# Design review: a minibinder against apolipoprotein M

Apolipoprotein M target sequence: MFHQIWAALLYLCGILLNSVYQCPEHPPITALGVDEKEFPEPHLGQWYFIAGAAPTKEELATFESVDNIIFNMAAGSAPTQLQLSATIRTKNGFCVPRKWIYHLTKGSTDLSTEGRPDMRTELFASSCPRGIMLKETGQGYQRFLLYNRSPYPPEKCVEEFRSLTSCLDSRAFLLIPRNQEACELPSDRPGT

Starting binder sequence: EEKYFDFDDFDLDDDDEALYELLKRFLDDLDDDGDEDSIYAFFKEFFGVDEALFERLLRRVKSQ

Predicted starting complex, target first:
């Protein structure tokens, strides 16, 4: 009896762990892809980071010191490059500017970050007006990030993001506080 | 007004001084040692800092 109960529990755990997770309330994530023929032009310009979701809180730890992030995505020096300029407002009030390069994969909206060759970033449409969702993956790593053209999108946008990512085995969730004004983006003047 | 760190010439591999000043700013504005794990995650994510470098910077800040 004791052995039979344990065997049944292990079998059920194995089935659940090996099951393809189903999200019947949401379309498959592959149906949310952005139109690669138009990418990147409609997605250039200014964005605000809104929320993150991941399998564990540790994968969101980088954002625990952050009040808000403003980004600008622009064409890089080559046709397959995008320049991302950002300024991070920390919770204690100072501004940290950053710049980096995304590399486009031809015929795709997948991005790779210069200097991070093991990280893949995929773009997805958000159900939220003026929103976009990123999925970041690497070695044993998965994180979803929600961006919007507005720093204060409707609450339902965040709720739908959280609902979707919970179905995608990303139940840890972090909403950026946005208690402070966004910092100015890094100057377009180099090295000032 | 607002304070900015000037990172316009950051070389993440070789510019320990700018990273030290940034880390000092994080820790000076917290009442306790802060959540060092989340601060490390910040440095790793945004500046590519590995654990050995972070611990070295942290020791330097705490020796002040």
């Amino acid at each position: 009896m004791f052995h039979q109960i344990w065997a049944a529990l292990l079998y059920l755990c194995g089935i659940l762990l090996n099951s393809v997770y189903q999200c019947p309330e949401h379309p498959p994530i592959t149906a949310l892809g952005v139109d690669e023929k138009e990418f990147p032009e409609p997605h250039l310009g200014q964005w605000y980071f809104i929320a993150g979701a991941a399998p564990t809180k540790e994968e969101l730890a980088t954002f625990e010191s952050v009040d808000n992030i403003i980004f600008n995505m622009a064409a890089g020096s080559a046709p397959t490059q995008l320049q991302l300029s950002a300024t991070i407002r920390t919770k204690n009030g100072f501004c940290v500017p950053r710049k980096w390069i995304y590399h486009l994969t031809k015929g795709s909206t997948d991005l790779s970050t210069e200097g991070r060759p093991d990280m893949r970033t995929e773009l997805f449409a958000s159900s939220c007006p003026r929103g976009i969702m990123l999925k970041e993956t690497g070695q044993g790593y998965q994180r979803f990030l929600l961006y919007n053209r507005s720093p204060y999108p409707p609450e339902k946008c965040v709720e739908e993001f959280r609902s979707l990512t919970s179905c995608l085995d990303s139940r840890a969730f972090l909403l950026i506080p946005r208690n402070q004004e966004a910092c100015e983006l890094p100057s377009d003047r180099p090295g000032t | 007004e607002e304070k900015y760190f000037d990172f316009d010439d950051f070389d993440l591999d070789d510019d320990d001084e700018a990273l030290y000043e940034l880390l000092k700013r994080f820790l000076d504005d917290l009442d306790d040692d802060g959540d060092e794990d989340s601060i490390y995650a910040f440095f790793k994510e945004f500046f590519g800092v590995d654990e050995a470098l972070f611990e070295r910077l942290l020791r330097r800040v705490k020796s002040q």

Binding was never measured, and all structures and outcomes described here are computed predictions.

## The binder's strand and second helix

The first variant, E2A/K3I/F47L, scored level with the starting design. At the binder's N-terminus, Glu2 had formed a salt bridge with target Arg89, whereas alanine lay against target Cys95. Ile3, in the binder's strand, kept the main-chain hydrogen bond to Cys95 and added contact with target Phe94. In the second helix, Phe47 had rested on target Val96 and Arg98, but leucine only grazed Val96. Gains and losses may have cancelled, and the starting sequence remained the working design.

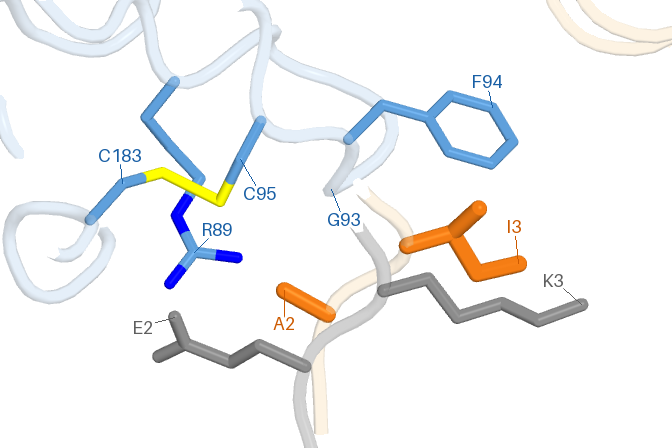
K3I and E2A near target Arg89, Phe94 and Cys95, with old side chains in gray, new ones in orange and target residues in blue. Only one of the repeated predictions is pictured each time, with dashes for its possible hydrogen bonds; the discussion ignores those that don't recur across predictions.

With S38D/I39A, in the binder's second helix, computed binding went down. Asp38 sat against target Glu64 as serine had, and position 39 stayed at the margin of target Ser65, while binder Phe26 lost contact with target Thr90. An acid beside Glu64 may be unwelcome, or shortening Ile39 may have loosened the binder's own packing. Neither change was kept.

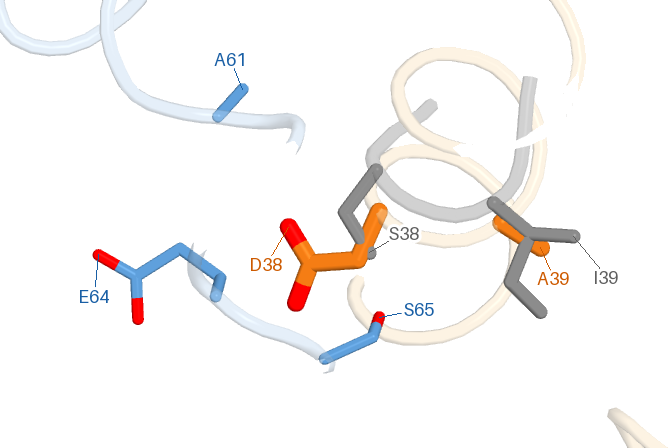
S38D and I39A beside target Ala61, Glu64 and Ser65.

The predicted effect of E2P/D8I/E45D was neutral. Pro2 gave up the salt bridge to target Arg89, while Ile8, in the loop after the strand, found a nonpolar partner in target Pro97. In the second helix, Asp45 preserved the salt bridge to target Arg143 and added hydrogen bonds with target Thr62 and Arg116. The main-chain bonds from binder Lys3 and Phe5 to target Cys95 disappeared, a loss the new contacts may have offset. The working design stayed as it was.

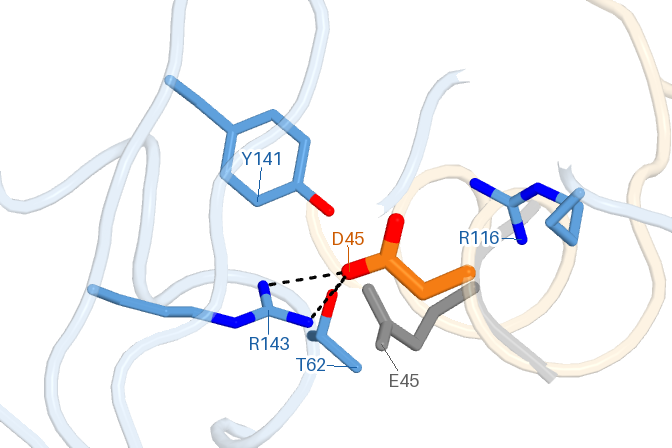
E45D among target Thr62, Arg116, Tyr141 and Arg143.

## The surface around target Phe94 and Cys95

Computed binding went up with F7L/L22F. The binder's loop residue Phe7 had lain on target Val96 and Pro97, and leucine made no lasting contact there. In the first helix, position 22 still met target Phe94, now with an aromatic ring. Binder Phe26, Asp29 and Phe42 gained contacts with target Asn92, Phe94 and Ser65, respectively. The larger ring plausibly suited Phe94, although the smaller residue at 7 may also have let the helices settle. Both changes entered the working design.

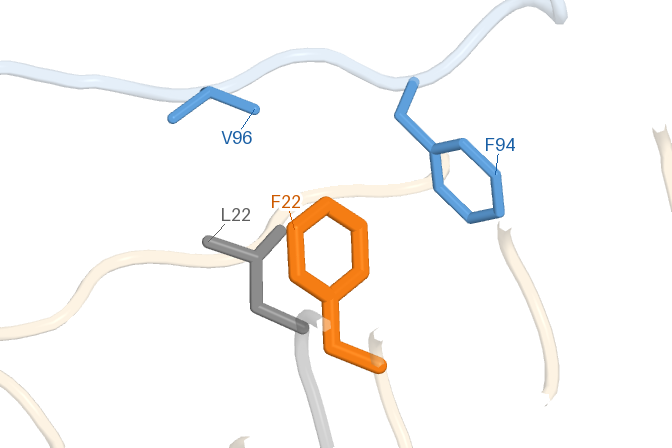
L22F next to target Phe94 and Val96.

Y4F/F22Y/F47Y scored far below this new working design and was dropped. In the binder's strand, Tyr4 had touched target Cys95 and Arg189 and hydrogen-bonded to the backbone of target Glu184. Phenylalanine, lacking the hydroxyl, lay on Cys95 and Pro97 without that bond. Tyr22 lost the packing against target Phe94, whereas Tyr47 stayed on target Val96. A hydroxyl at 22 may fit poorly in such nonpolar surroundings, but the changes were not tested separately.

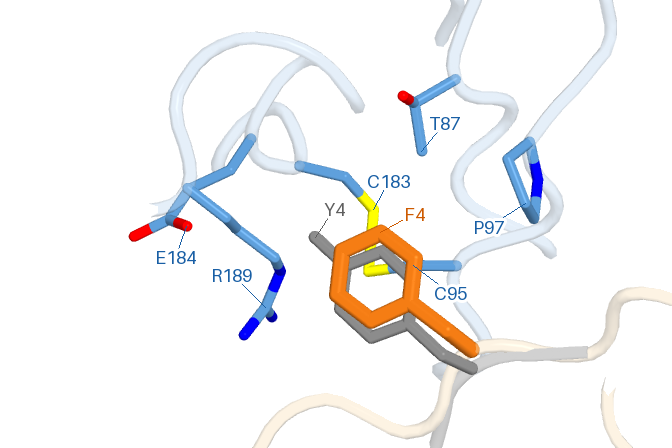
Y4F with target Cys95, Pro97, Glu184 and Arg189.

K3R/E45D left computed binding essentially unchanged and was not adopted. Arg3 kept lysine's contacts with target Phe94 and Cys95, and exchanged contact with target Gly93 for a hydrogen bond to the backbone of Asn92. Asp45 still reached target Thr62 and Arg143, suggesting that either length of acid can serve there.

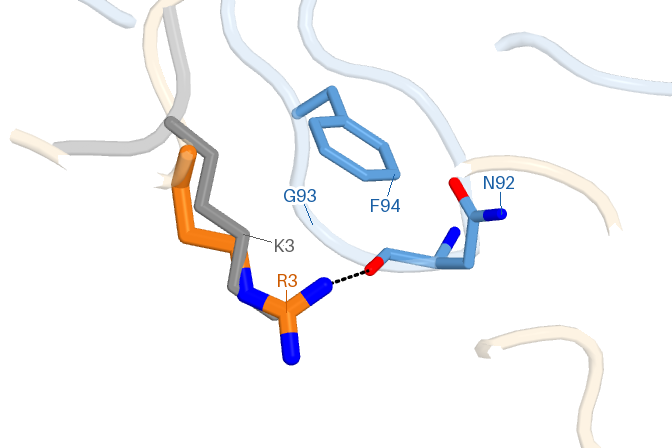
K3R alongside target Asn92, Gly93 and Phe94.

## The patch at target Ile88 and the binder's N-terminus

F26V/F46H was computed to be strongly unfavorable. In the first helix, Phe26 had covered target Thr90, Asn92 and Phe94, but valine scarcely reached Asn92. In the second, His46 retained phenylalanine's contacts with target Ile88, Arg98 and Trp100 and even added a hydrogen bond to Arg98. Valine is short and a poor helix former, and histidine is rather polar for a site lined by Ile88 and Trp100, so either could have contributed. The variant was set aside.

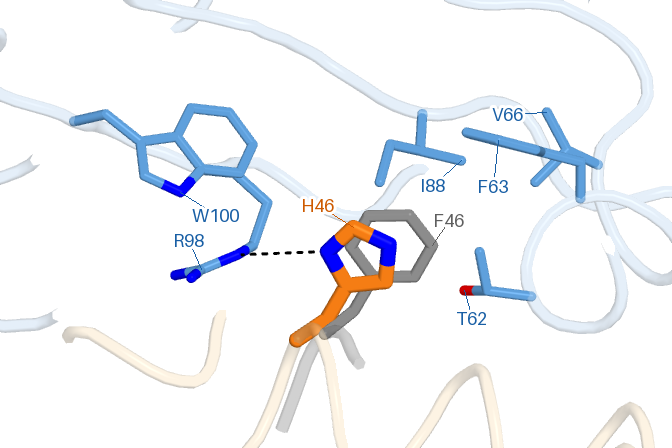
F46H surrounded by target Phe63, Val66, Ile88, Arg98 and Trp100.

For E2W/I39A, the predicted effect was negative. Glu2 had no stable partner in the working design, and tryptophan added contact with target Cys95 and Cys183. Ala39, however, lost its slight contact with target Ser65, and binder Phe26 and Asp29 came away from target Phe94. Both variants containing I39A had thus scored lower and disturbed Phe26, hinting that Ile39 helps position the helices. Neither change was carried forward.

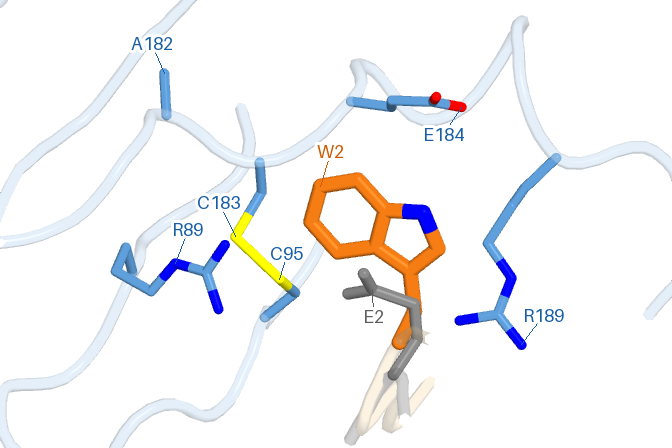
E2W near target Arg89, Cys95, Cys183 and Glu184.

Y4L/F42Y also scored below the working design and was discarded. Leu4 touched target Gly93 in place of tyrosine's partners, and the binder's strand lost its main-chain pairing with target Cys95. In the second helix, Tyr42 kept target Ser65, Val66 and Thr90 but lost Ile88. The cost may have come from a displaced strand, from a hydroxyl brought into a largely nonpolar patch, or from both.

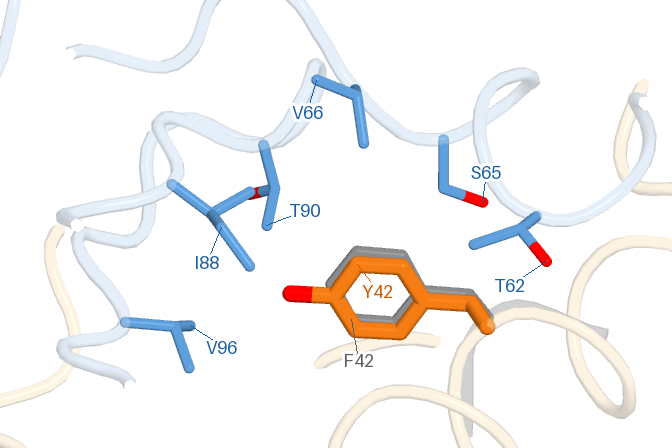
F42Y facing target Ser65, Val66, Ile88 and Thr90.

## The target loop at Lys91 and Asn92

K3R/R25E/F26M was computed to be favorable. Arg3 again hydrogen-bonded to the backbone of target Asn92. In the first helix, Glu25 stayed on target Phe94 as arginine had and gained a backbone hydrogen bond with Asn92. Met26 only brushed the target where phenylalanine had packed broadly, but binder Phe22 now reached target Val96, and binder Glu2 regained target Arg89. Binder Tyr4 lost its bond to target Glu184, so that bond appeared dispensable. Since K3R had earlier been part of a neutral variant, the helix changes may have mattered more, perhaps by letting their neighbors fit better. All three joined the working design.

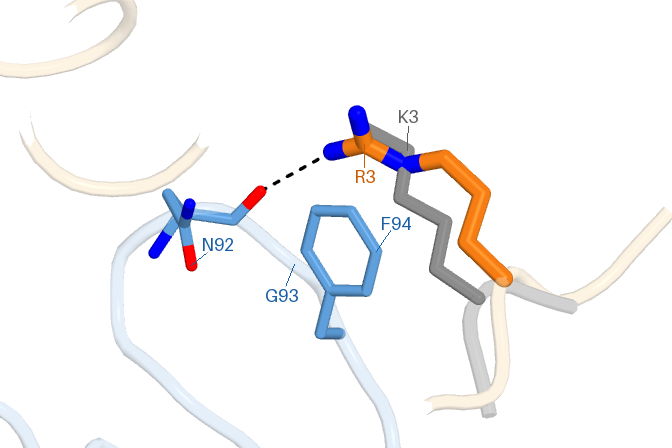
K3R shown with target Asn92, Gly93 and Phe94.

Computed binding fell with R3E/E25Y/D29P, which was not retained. Glu3 lacked arginine's hydrogen bond to target Asn92, and Tyr25 kept target Phe94 but lost its backbone bond with Asn92. Binder Asp29 had both packed against Asn92 and hydrogen-bonded to it, while proline hardly met it. Each change therefore removed a polar link to the same target residue, a likely source of the decline. Proline may also have distorted the end of the first helix.

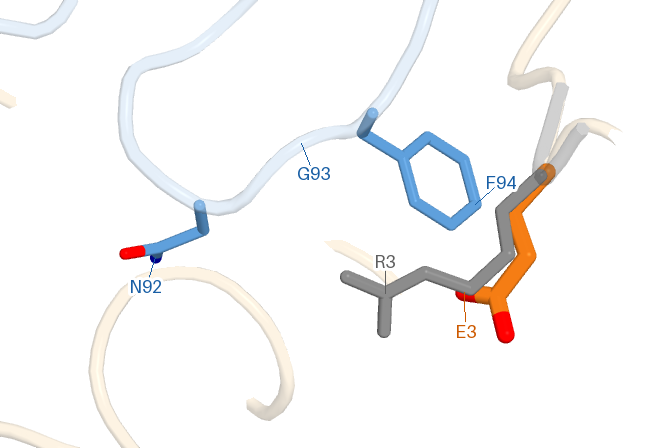
R3E beside target Asn92, Gly93 and Phe94.

G34I/E36D scored above the working design and replaced it. Gly34, in the loop between the binder's helices, had made no consistent target contact, and isoleucine only skimmed target Glu64, Ser65 and Lys91. Position 36, in the second helix, stayed clear of the target with either acid. These direct contacts do little to explain the gain. Binder Leu30 did settle onto target Lys91 and Asn92, so the effect may have come through the shape of the binder's loop.

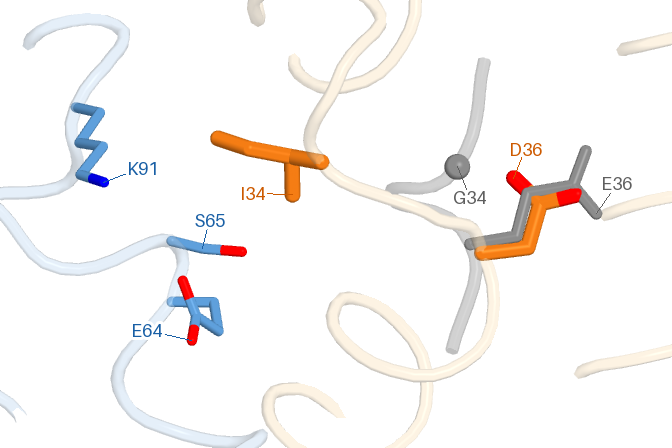
G34I and E36D with target Glu64, Ser65 and Lys91, the old binder overlaid on the new pose.

## The binder's aromatic face

The predicted effect of F5V/E45D was negative, and the working design was left alone. Val5 preserved the strand's main-chain bond to target Cys95 and added contact with target Phe94, while Asp45 kept target Thr62 and Arg143. The interface contacts offer no clear cause. Because E45D had appeared in two neutral variants, F5V is the likelier source, possibly because the ring supports the binder's own core.

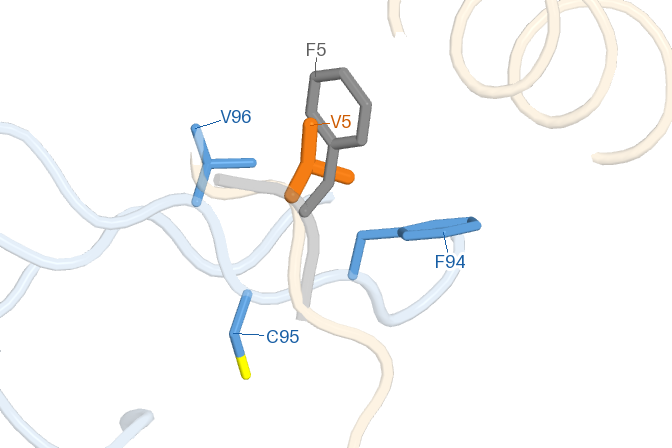
F5V next to target Phe94, Cys95 and Val96.

With F22V/M26Q, both in the first helix, computed binding went down sharply. Phe22 had spanned target Phe94 and Val96, whereas valine made only glancing contact with Phe94. Gln26 remained at the fringe of the interface, much like methionine. Loss of the ring is the most visible explanation, although a polar amide at 26 could also have weakened the binder's internal packing. Neither change was kept.

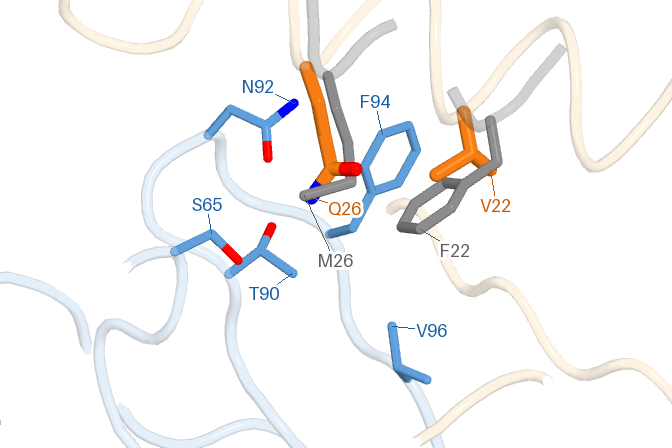
F22V and M26Q with target Ser65, Thr90, Asn92, Phe94 and Val96.

R3V/F46I scored far below the working design and was likewise dropped. Val3 held on to target Phe94 and Cys95 but lost the hydrogen bond to target Asn92. Ile46 kept target Ile88 and Arg98 and picked up Thr62, yet no longer reached Trp100, and binder Ala41 lost its packing against Thr62. Both replacements of Phe46 had accompanied large declines, suggesting a preference for a nonpolar ring, though each came with another change.

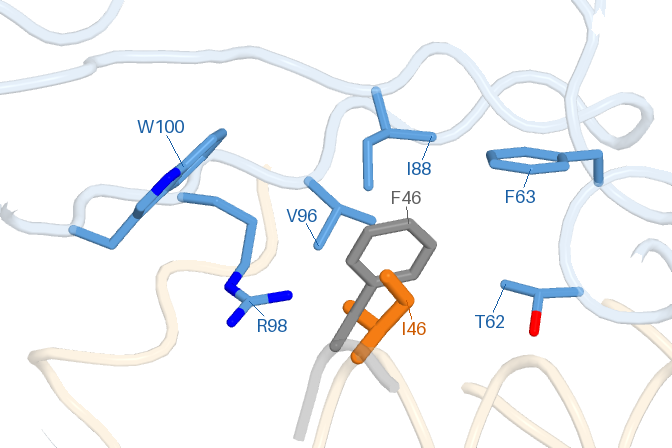
F46I among target Thr62, Ile88, Arg98 and Trp100.

## The whole interface

The best design combined K3R/F7L/L22F/R25E/F26M/G34I/E36D. It scored far above the starting design, and its interface was predicted with confidence.

Final binder sequence: EERYFDLDDFDLDDDDEALYEFLKEMLDDLDDDIDDDSIYAFFKEFFGVDEALFERLLRRVKSQ

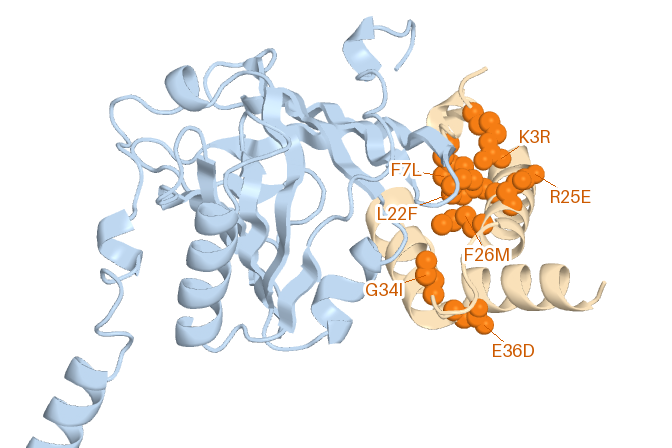
The final complex, with the target in pale blue, the binder in pale orange and side chains that differ from the start as orange spheres.

The predictions favor a binder that lays nonpolar rings across the target's strands: Phe22 on target Phe94 and Val96, Phe42 on target Val66, Ile88 and Thr90, and Phe46 on target Ile88, Arg98 and Trp100. Beside them, binder positions 3 and 5 pair through the backbone with target Cys95, and Tyr4 rests on target Cys95 and Pro97. At the rim, the favored arrangement places Arg3, Asp29 and Leu30 against target Asn92, and an acid of either length at 45 against target Arg143. Binder position 26 appears to want a sizeable hydrophobic residue, such as methionine or phenylalanine, while the salt bridge from position 2 appears optional.

Since changes were always made in groups, the cautions are inferences. The predictions argue against valine or tyrosine at binder position 22, short or polar residues at 26, and proline at 29. They also discourage replacing Tyr4, Phe42 or Phe46, or removing the hydrogen bonds to target Asn92. They favor keeping the bulk of Phe5 and Ile39, whose side chains contact the target very little but may hold the binder in shape.